# Mutating a minibinder against a YdaS family helix-turn-helix protein

The target is a YdaS family helix-turn-helix protein from Asaia.

Target sequence: MKTFADMVKEHGGKQAVAALFGVSRSAVNKWCVSNRVPTTKAALIGETFNVDPHILRPDVFPNSILGGRK

Starting binder sequence: MSEEEKLKLFEDLLRELIRLYKPFFRPRGMSAEEAVNELFKIIKQAAKELGIEISESLERKLREKGKERFEKEMSQ

This is the structural model for those sequences.
Amino acid sequence: MKTFADMVKEHGGKQAVAALFGVSRSAVNKWCVSNRVPTTKAALIGETFNVDPHILRPDVFPNSILGGRK
Amino acid sequence: MSEEEKLKLFEDLLRELIRLYKPFFRPRGMSAEEAVNELFKIIKQAAKELGIEISESLERKLREKGKERFEKEMSQ
Repeated sequence: MKTFADMVKEHGGKQAVAALFGVSRSAVNKWCVSNRVPTTKAALIGETFNVDPHILRPDVFPNSILGGRK
Repeated sequence: MSEEEKLKLFEDLLRELIRLYKPFFRPRGMSAEEAVNELFKIIKQAAKELGIEISESLERKLREKGKERFEKEMSQ
């Protein structure tokens, strides 16, 4: 499974990603080390990285892509 | 953090969540009450992580605004 650190690398590194989300580079580094993003940021991060927020925080966000009738 | 700032933060988050989960809510015919109940679990987790207390009056206001937004989104 791709880690948050991998996603950050794909999107230009910690400093570039920090600018995208309006947070410090230190905050992004902390999320990379913990492989965990804050609940308040997960929807925005998911939209930006084209990743379901369920992947970022499965303990909080139900899977929106797999939801459906069946 | 002021009550107004808390309201704006969590109202914005509710709006984002309603849009995100609209494809789940619409086919299931979920009521505004049911949808907001589910999404408020996410709101409470966010508040816990931020160390923000959501008073009874703030929760009531957020739930009302969430239901109004849900009805608006589902009418489109």

All structures and effects described here are computed predictions, not experimental measurements.

1. Against the starting binder, which serves as the template until a variant improves on it, L13Y/I42N/Q45L/E49V loses heavily on predicted affinity. In the template, L13 of helix 1 grazes target T40. On helix 2, I42 lies against target V60 and F61, Q45 against V60, and E49 hydrogen-bonds to target T39 and forms salt bridges with R36 and R57. The variant cannot be placed reliably. Asparagine is a polar substitute at a nonpolar contact and valine cannot pair with arginine, so either could contribute.

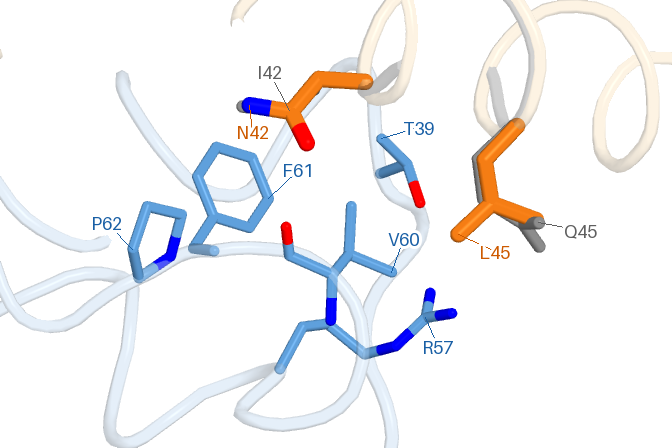
I42N and Q45L near target T39, R57, V60 and F61, with the variant laid onto the template's pose; old side chains are gray, new ones orange and target residues blue. Dashes in these pictures mark polar contacts in a single prediction; a bond that most other predictions lack is treated as absent in the text.

2. Carrying M30P/A46V, the binder is probably much weaker than the template. M30, in a loop, makes no lasting contact, whereas A46 rests against target T39. No dependable binding mode is found. Branched valine may crowd the threonine, or proline may distort the binder's loop.

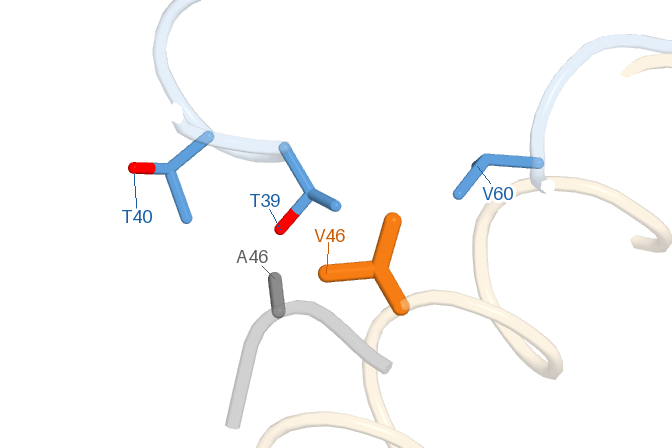
A46V beside target T39, T40 and V60.

3. The predicted consequence of Y21H/F24H is greatly weakened binding. Both positions lie on helix 1, where Y21 meets target F61 and F24 covers the target loop at S64, I65 and L66. The variant's placement is uncertain. Histidine is smaller and more polar than either original ring and may suit this largely nonpolar surface less well.

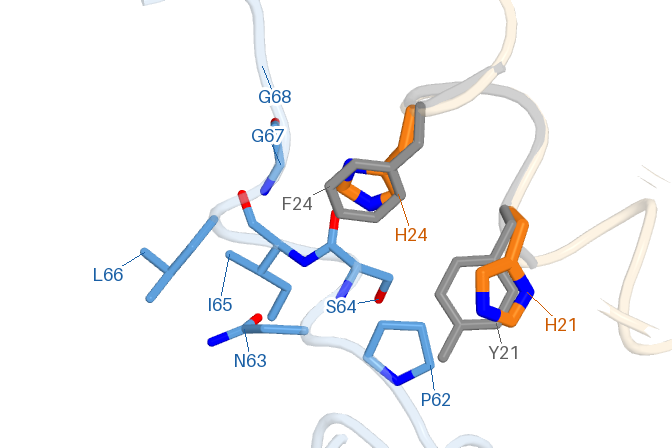
Y21H and F24H near target residues P62 to G68, with the variant laid onto the template's pose.

4. Swapping in E16L/P23A is expected to make a stronger binder. E16 only brushes target A43, but L16 settles against A43, L44 and E47 on a target helix. Binder L20 also gains A43 and E47, while L50 loses its packing against target T40. Leucine plausibly helps by adding nonpolar surface and removing a negative charge near target E47. Position 23 makes no steady contact before or after, though alanine may regularize helix 1. The two effects are not separated, and the variant becomes the template.

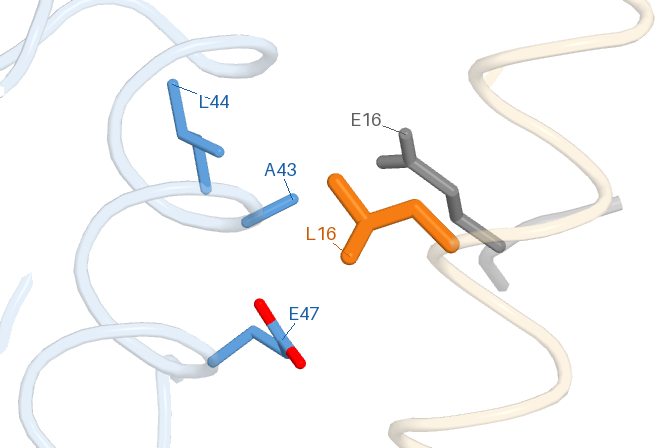
E16L beside target A43, L44 and E47.

5. Against the new template, L17V/F24K/P27Q/E49T loses badly on computed affinity. In that template L17 contacts target F61, F24 now lies over target V51, D52 and P53, and P27 skims target G68. E49 bonds to the side chain and backbone of target T39 and pairs with R57. The variant has no well-defined position. Threonine lacks glutamate's reach and charge, a plausible liability, although the other mutations may share the blame.

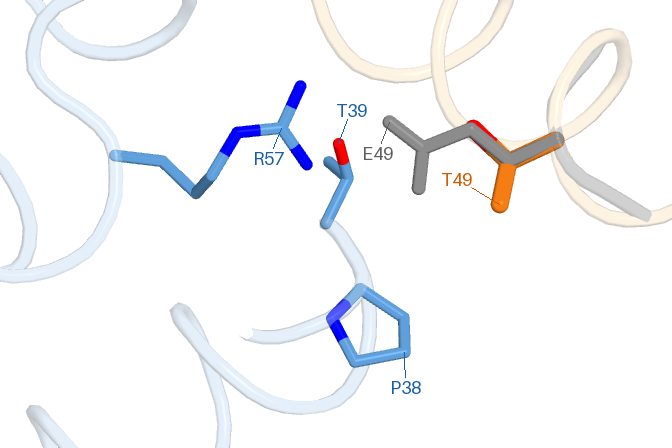
E49T near target P38, T39 and R57, with the variant laid onto the template's pose.

6. With P27Y/E49S, the binder probably holds the target far more weakly. Tyrosine adds bulk where P27 scarcely reaches target G68, and the complex can no longer be modelled with confidence. Serine can form hydrogen bonds, but it is neutral and presumably too short to link target T39 and R57 as E49 does.

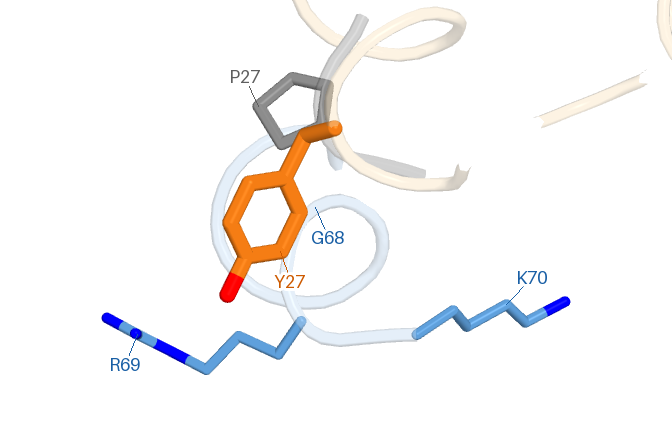
P27Y near target G68, R69 and K70, with the variant laid onto the template's pose.

7. For L16Q/P27K/R28K/Q45E, the computed consequence is a large loss of binding. No reliable pose emerges. Glutamine returns a polar group to the patch formed by target A43, L44 and E47, which may undo the leucine's contribution. The variant also places a charge at Q45, beside nonpolar target V60, and alters P27 and R28, which lie by target G68 and G67 respectively.

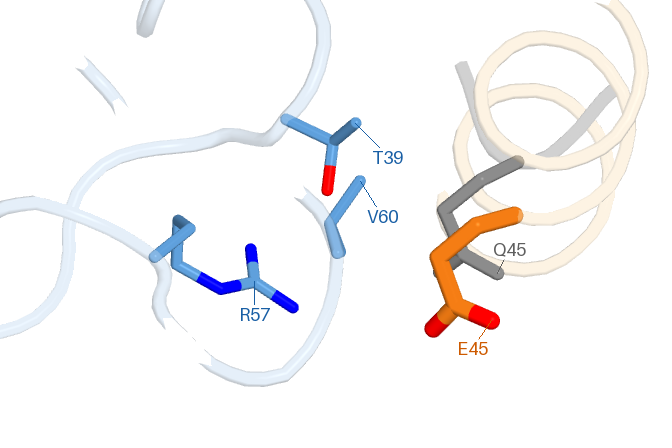
Q45E beside target T39, R57 and V60.

8. Introducing L13F/R28N/A46H/E49H should leave a much weaker binder. In the template, L13 lightly touches target T40 and A43, R28 rests on target G67, and A46 and E49 both meet target T39. The variant's binding mode is unresolved. The histidines may crowd T39 while forfeiting the salt bridge to target R57, so the result says little about L13F or R28N alone.

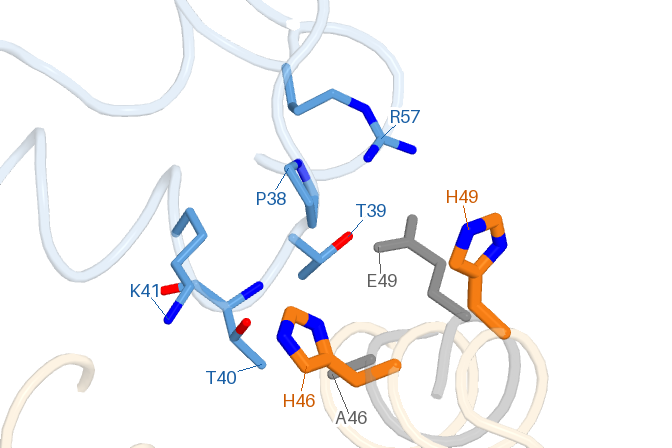
A46H and E49H near target T39, T40 and R57, with the variant laid onto the template's pose.

9. Compared with the template, L17M/L20Y falls far behind on predicted affinity. M17 loses the leucine's contact with target F61. L20 spans target A43, E47 and P53, whereas Y20 retains only P53. The binder shifts, separating L16 from target E47 and R28 from target G67. The tyrosine ring may be too large for the space that leucine fills, though the methionine could also contribute.

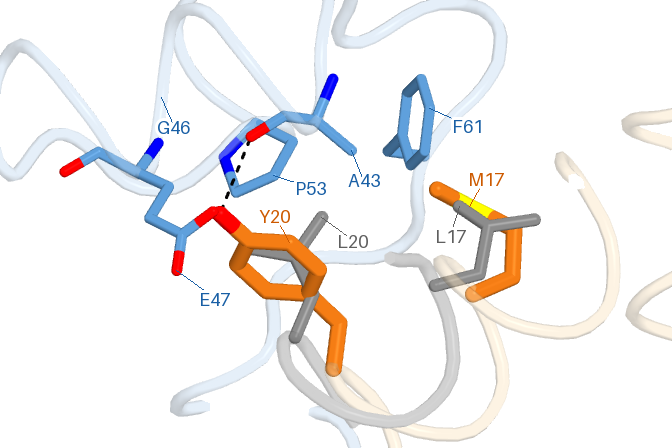
L17M and L20Y among target A43, E47, P53 and F61.

10. Bearing R19F/E49D, the binder is likely to be far weaker than the template. Both original residues form salt bridges, R19 with target E47 and E49 with target R57, and the variant finds no convincing pose. Phenylalanine cannot make the first bridge. Aspartate keeps the charge for the second but is one methylene shorter, which may prevent it from engaging target T39 and R57 together.

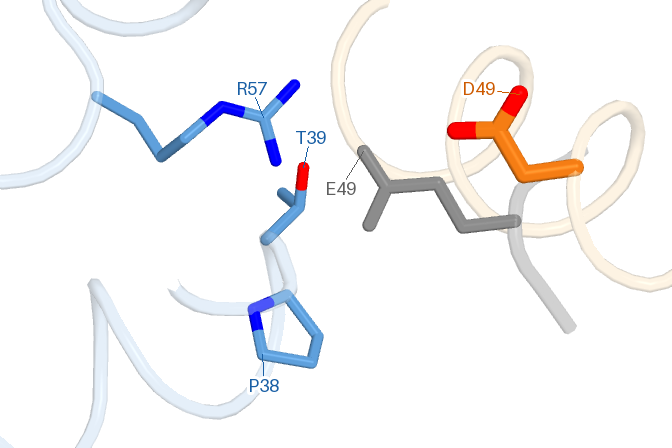
E49D near target P38, T39 and R57, with the variant laid onto the template's pose.

11. The modelled consequence of R19K/L20W/F24Y/A46Q is sharply weakened binding. The variant cannot be positioned with confidence. Lysine preserves the charge facing target E47, and tyrosine preserves the ring over target V51 to P53. The larger changes are tryptophan between target A43 and P53 and glutamine against target T39. Crowding at either site would agree with steps 2, 8 and 9.

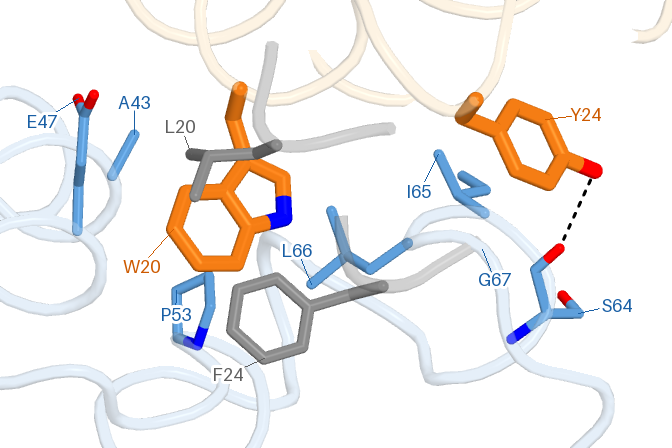
L20W and F24Y near target A43, E47, P53 and S64 to G67.

12. Swapping in L17A/I42K is predicted to leave a far poorer binder. L17 and I42 approach target F61 from different helices, and I42 also covers target V60. The resulting pose is unreliable. Alanine removes nonpolar surface and lysine brings a charge, so the pair probably spoils this hydrophobic contact and may also loosen the binder's own core.

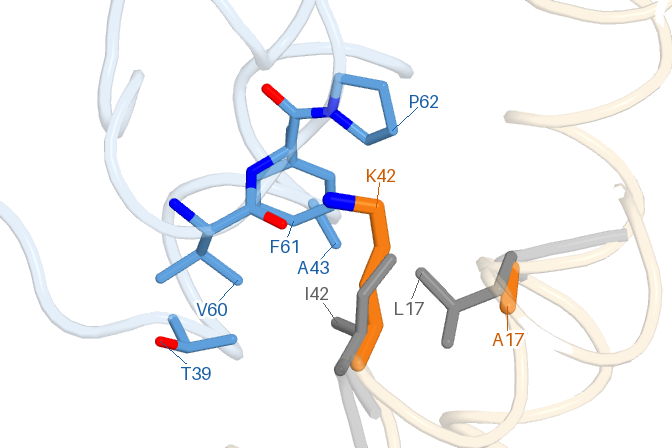
L17A and I42K near target V60, F61 and P62, with the variant laid onto the template's pose.

13. Against the template, F24V/L50V loses by a wide margin on predicted affinity. F24 covers target V51 to P53 and L50 grazes target T40, but neither valine keeps a steady contact. Packing also disappears between L16 and target E47, R28 and target G67, and E49 and target T39. The shorter side chains apparently fail to reach the target, and valine's low helix propensity may add to the cost.

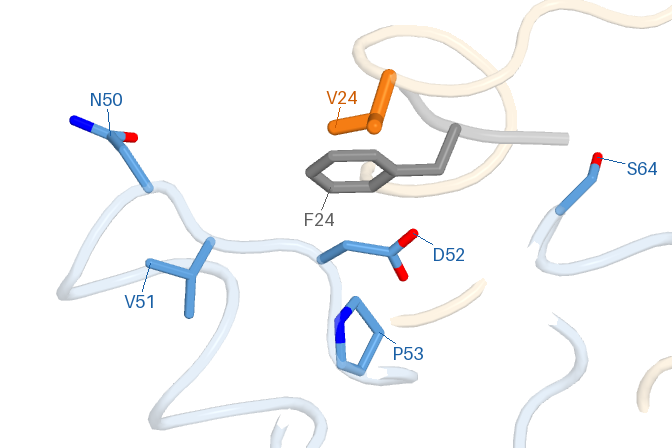
F24V near target N50 to P53 and S64.

14. Carrying L17F/F24L/F25W/E49A, the binder probably binds much less tightly. The helix 1 mutations reshape nonpolar contacts with target F61 (from L17), V51 to P53 (from F24), and P62 and S64 (from F25). No trustworthy complex results. Alanine can supply neither the side-chain hydrogen bonds to target T39 nor the salt bridge to R57, which may matter as much as the altered packing.

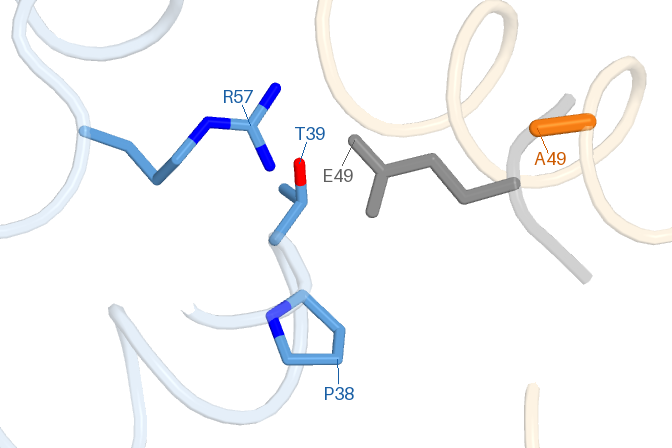
E49A near target P38, T39 and R57, with the variant laid onto the template's pose.

15. The predicted consequence of L9F/L13F is strengthened binding. L9 has no lasting contact, while F9 just reaches target T40. F13 turns the leucine's glancing contact with target T40 and A43 into close packing. The larger rings appear to fill space along this target helix, outweighing the contacts lost between L17 and target F61 and between R28 and target G67. L13F also appears in step 8, which suggests that the accompanying mutations drive that loss. This variant becomes the template.

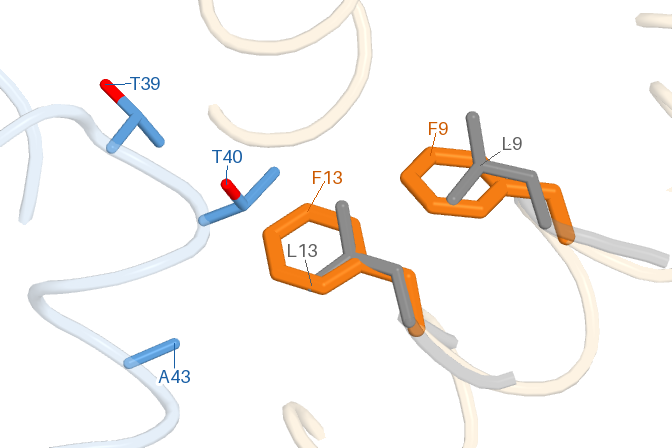
L9F and L13F beside target T39, T40 and A43.

16. Swapping in F24K/P27E/S57E/F70Y is expected to give a stronger binder, and the variant is kept. The pose shifts. Whereas F24 covers target N50 to P53, K24 lies along target N63 and I65 and hydrogen-bonds to the N63 backbone. P27 skims target G67 and E27 skims I65, while binder positions 57 and 70, on helix 3, make no steady contact before or after. F9 now sits firmly on target T40, L20 gains target L66 and Y21 gains target F61, although F25 leaves target P62 and S64. Lysine's long aliphatic stem and terminal amine seem suited to this loop. F24K also occurs in the weak variant of step 5, however, so any benefit depends on context.

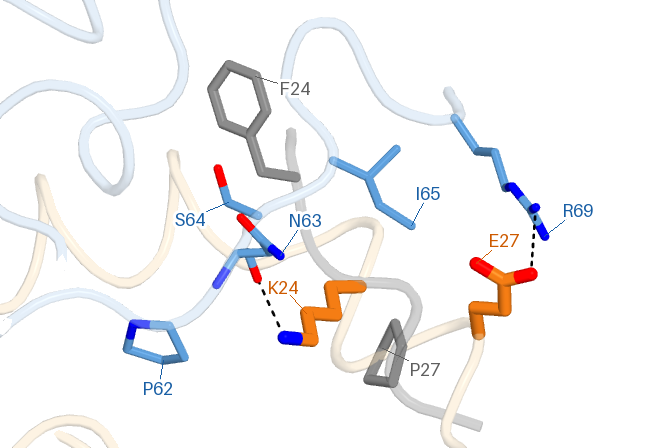
F24K and P27E near target P62 to I65 and R69, with the old binder laid onto the new pose.

The best design is that of step 16, which carries L9F/L13F/E16L/P23A/F24K/P27E/S57E/F70Y. It has a confidently modelled interface and is predicted to bind far better than the starting binder.

Final binder sequence: MSEEEKLKFFEDFLRLLIRLYKAKFRERGMSAEEAVNELFKIIKQAAKELGIEISEELERKLREKGKERYEKEMSQ

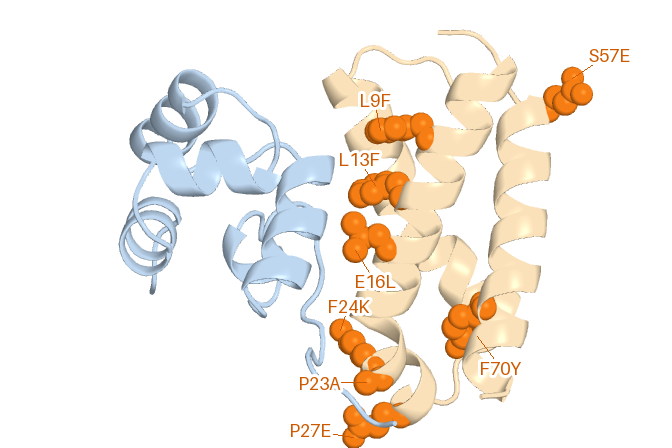
The final complex, with the target pale blue, the binder pale orange and side chains that differ from the start as orange spheres.

The predictions favor nonpolar coverage of the target helix bearing T40, A43 and L44, with phenylalanines at binder positions 9 and 13 and leucines at 16 and 20, flanked by a salt bridge from R19 to target E47. Along the target loop from F61 to I65, they favor Y21 and, in the final pose, K24, each combining packing with a hydrogen bond to the target backbone, with A23 resting on I65. On helix 2, they favor hydrophobic I42 against target V60 and F61, Q45 beside V60, small A46 against T39, and E49 linking T39 to R57.

The clearest change to avoid is replacing E49, since every variant that does so, even with aspartate, is predicted to be far weaker. Also disfavored are large rings at binder position 20, added bulk at 46, polar residues at 16 and 42, and replacements of L17. Because every step combines mutations, these preferences remain inferences from grouped changes.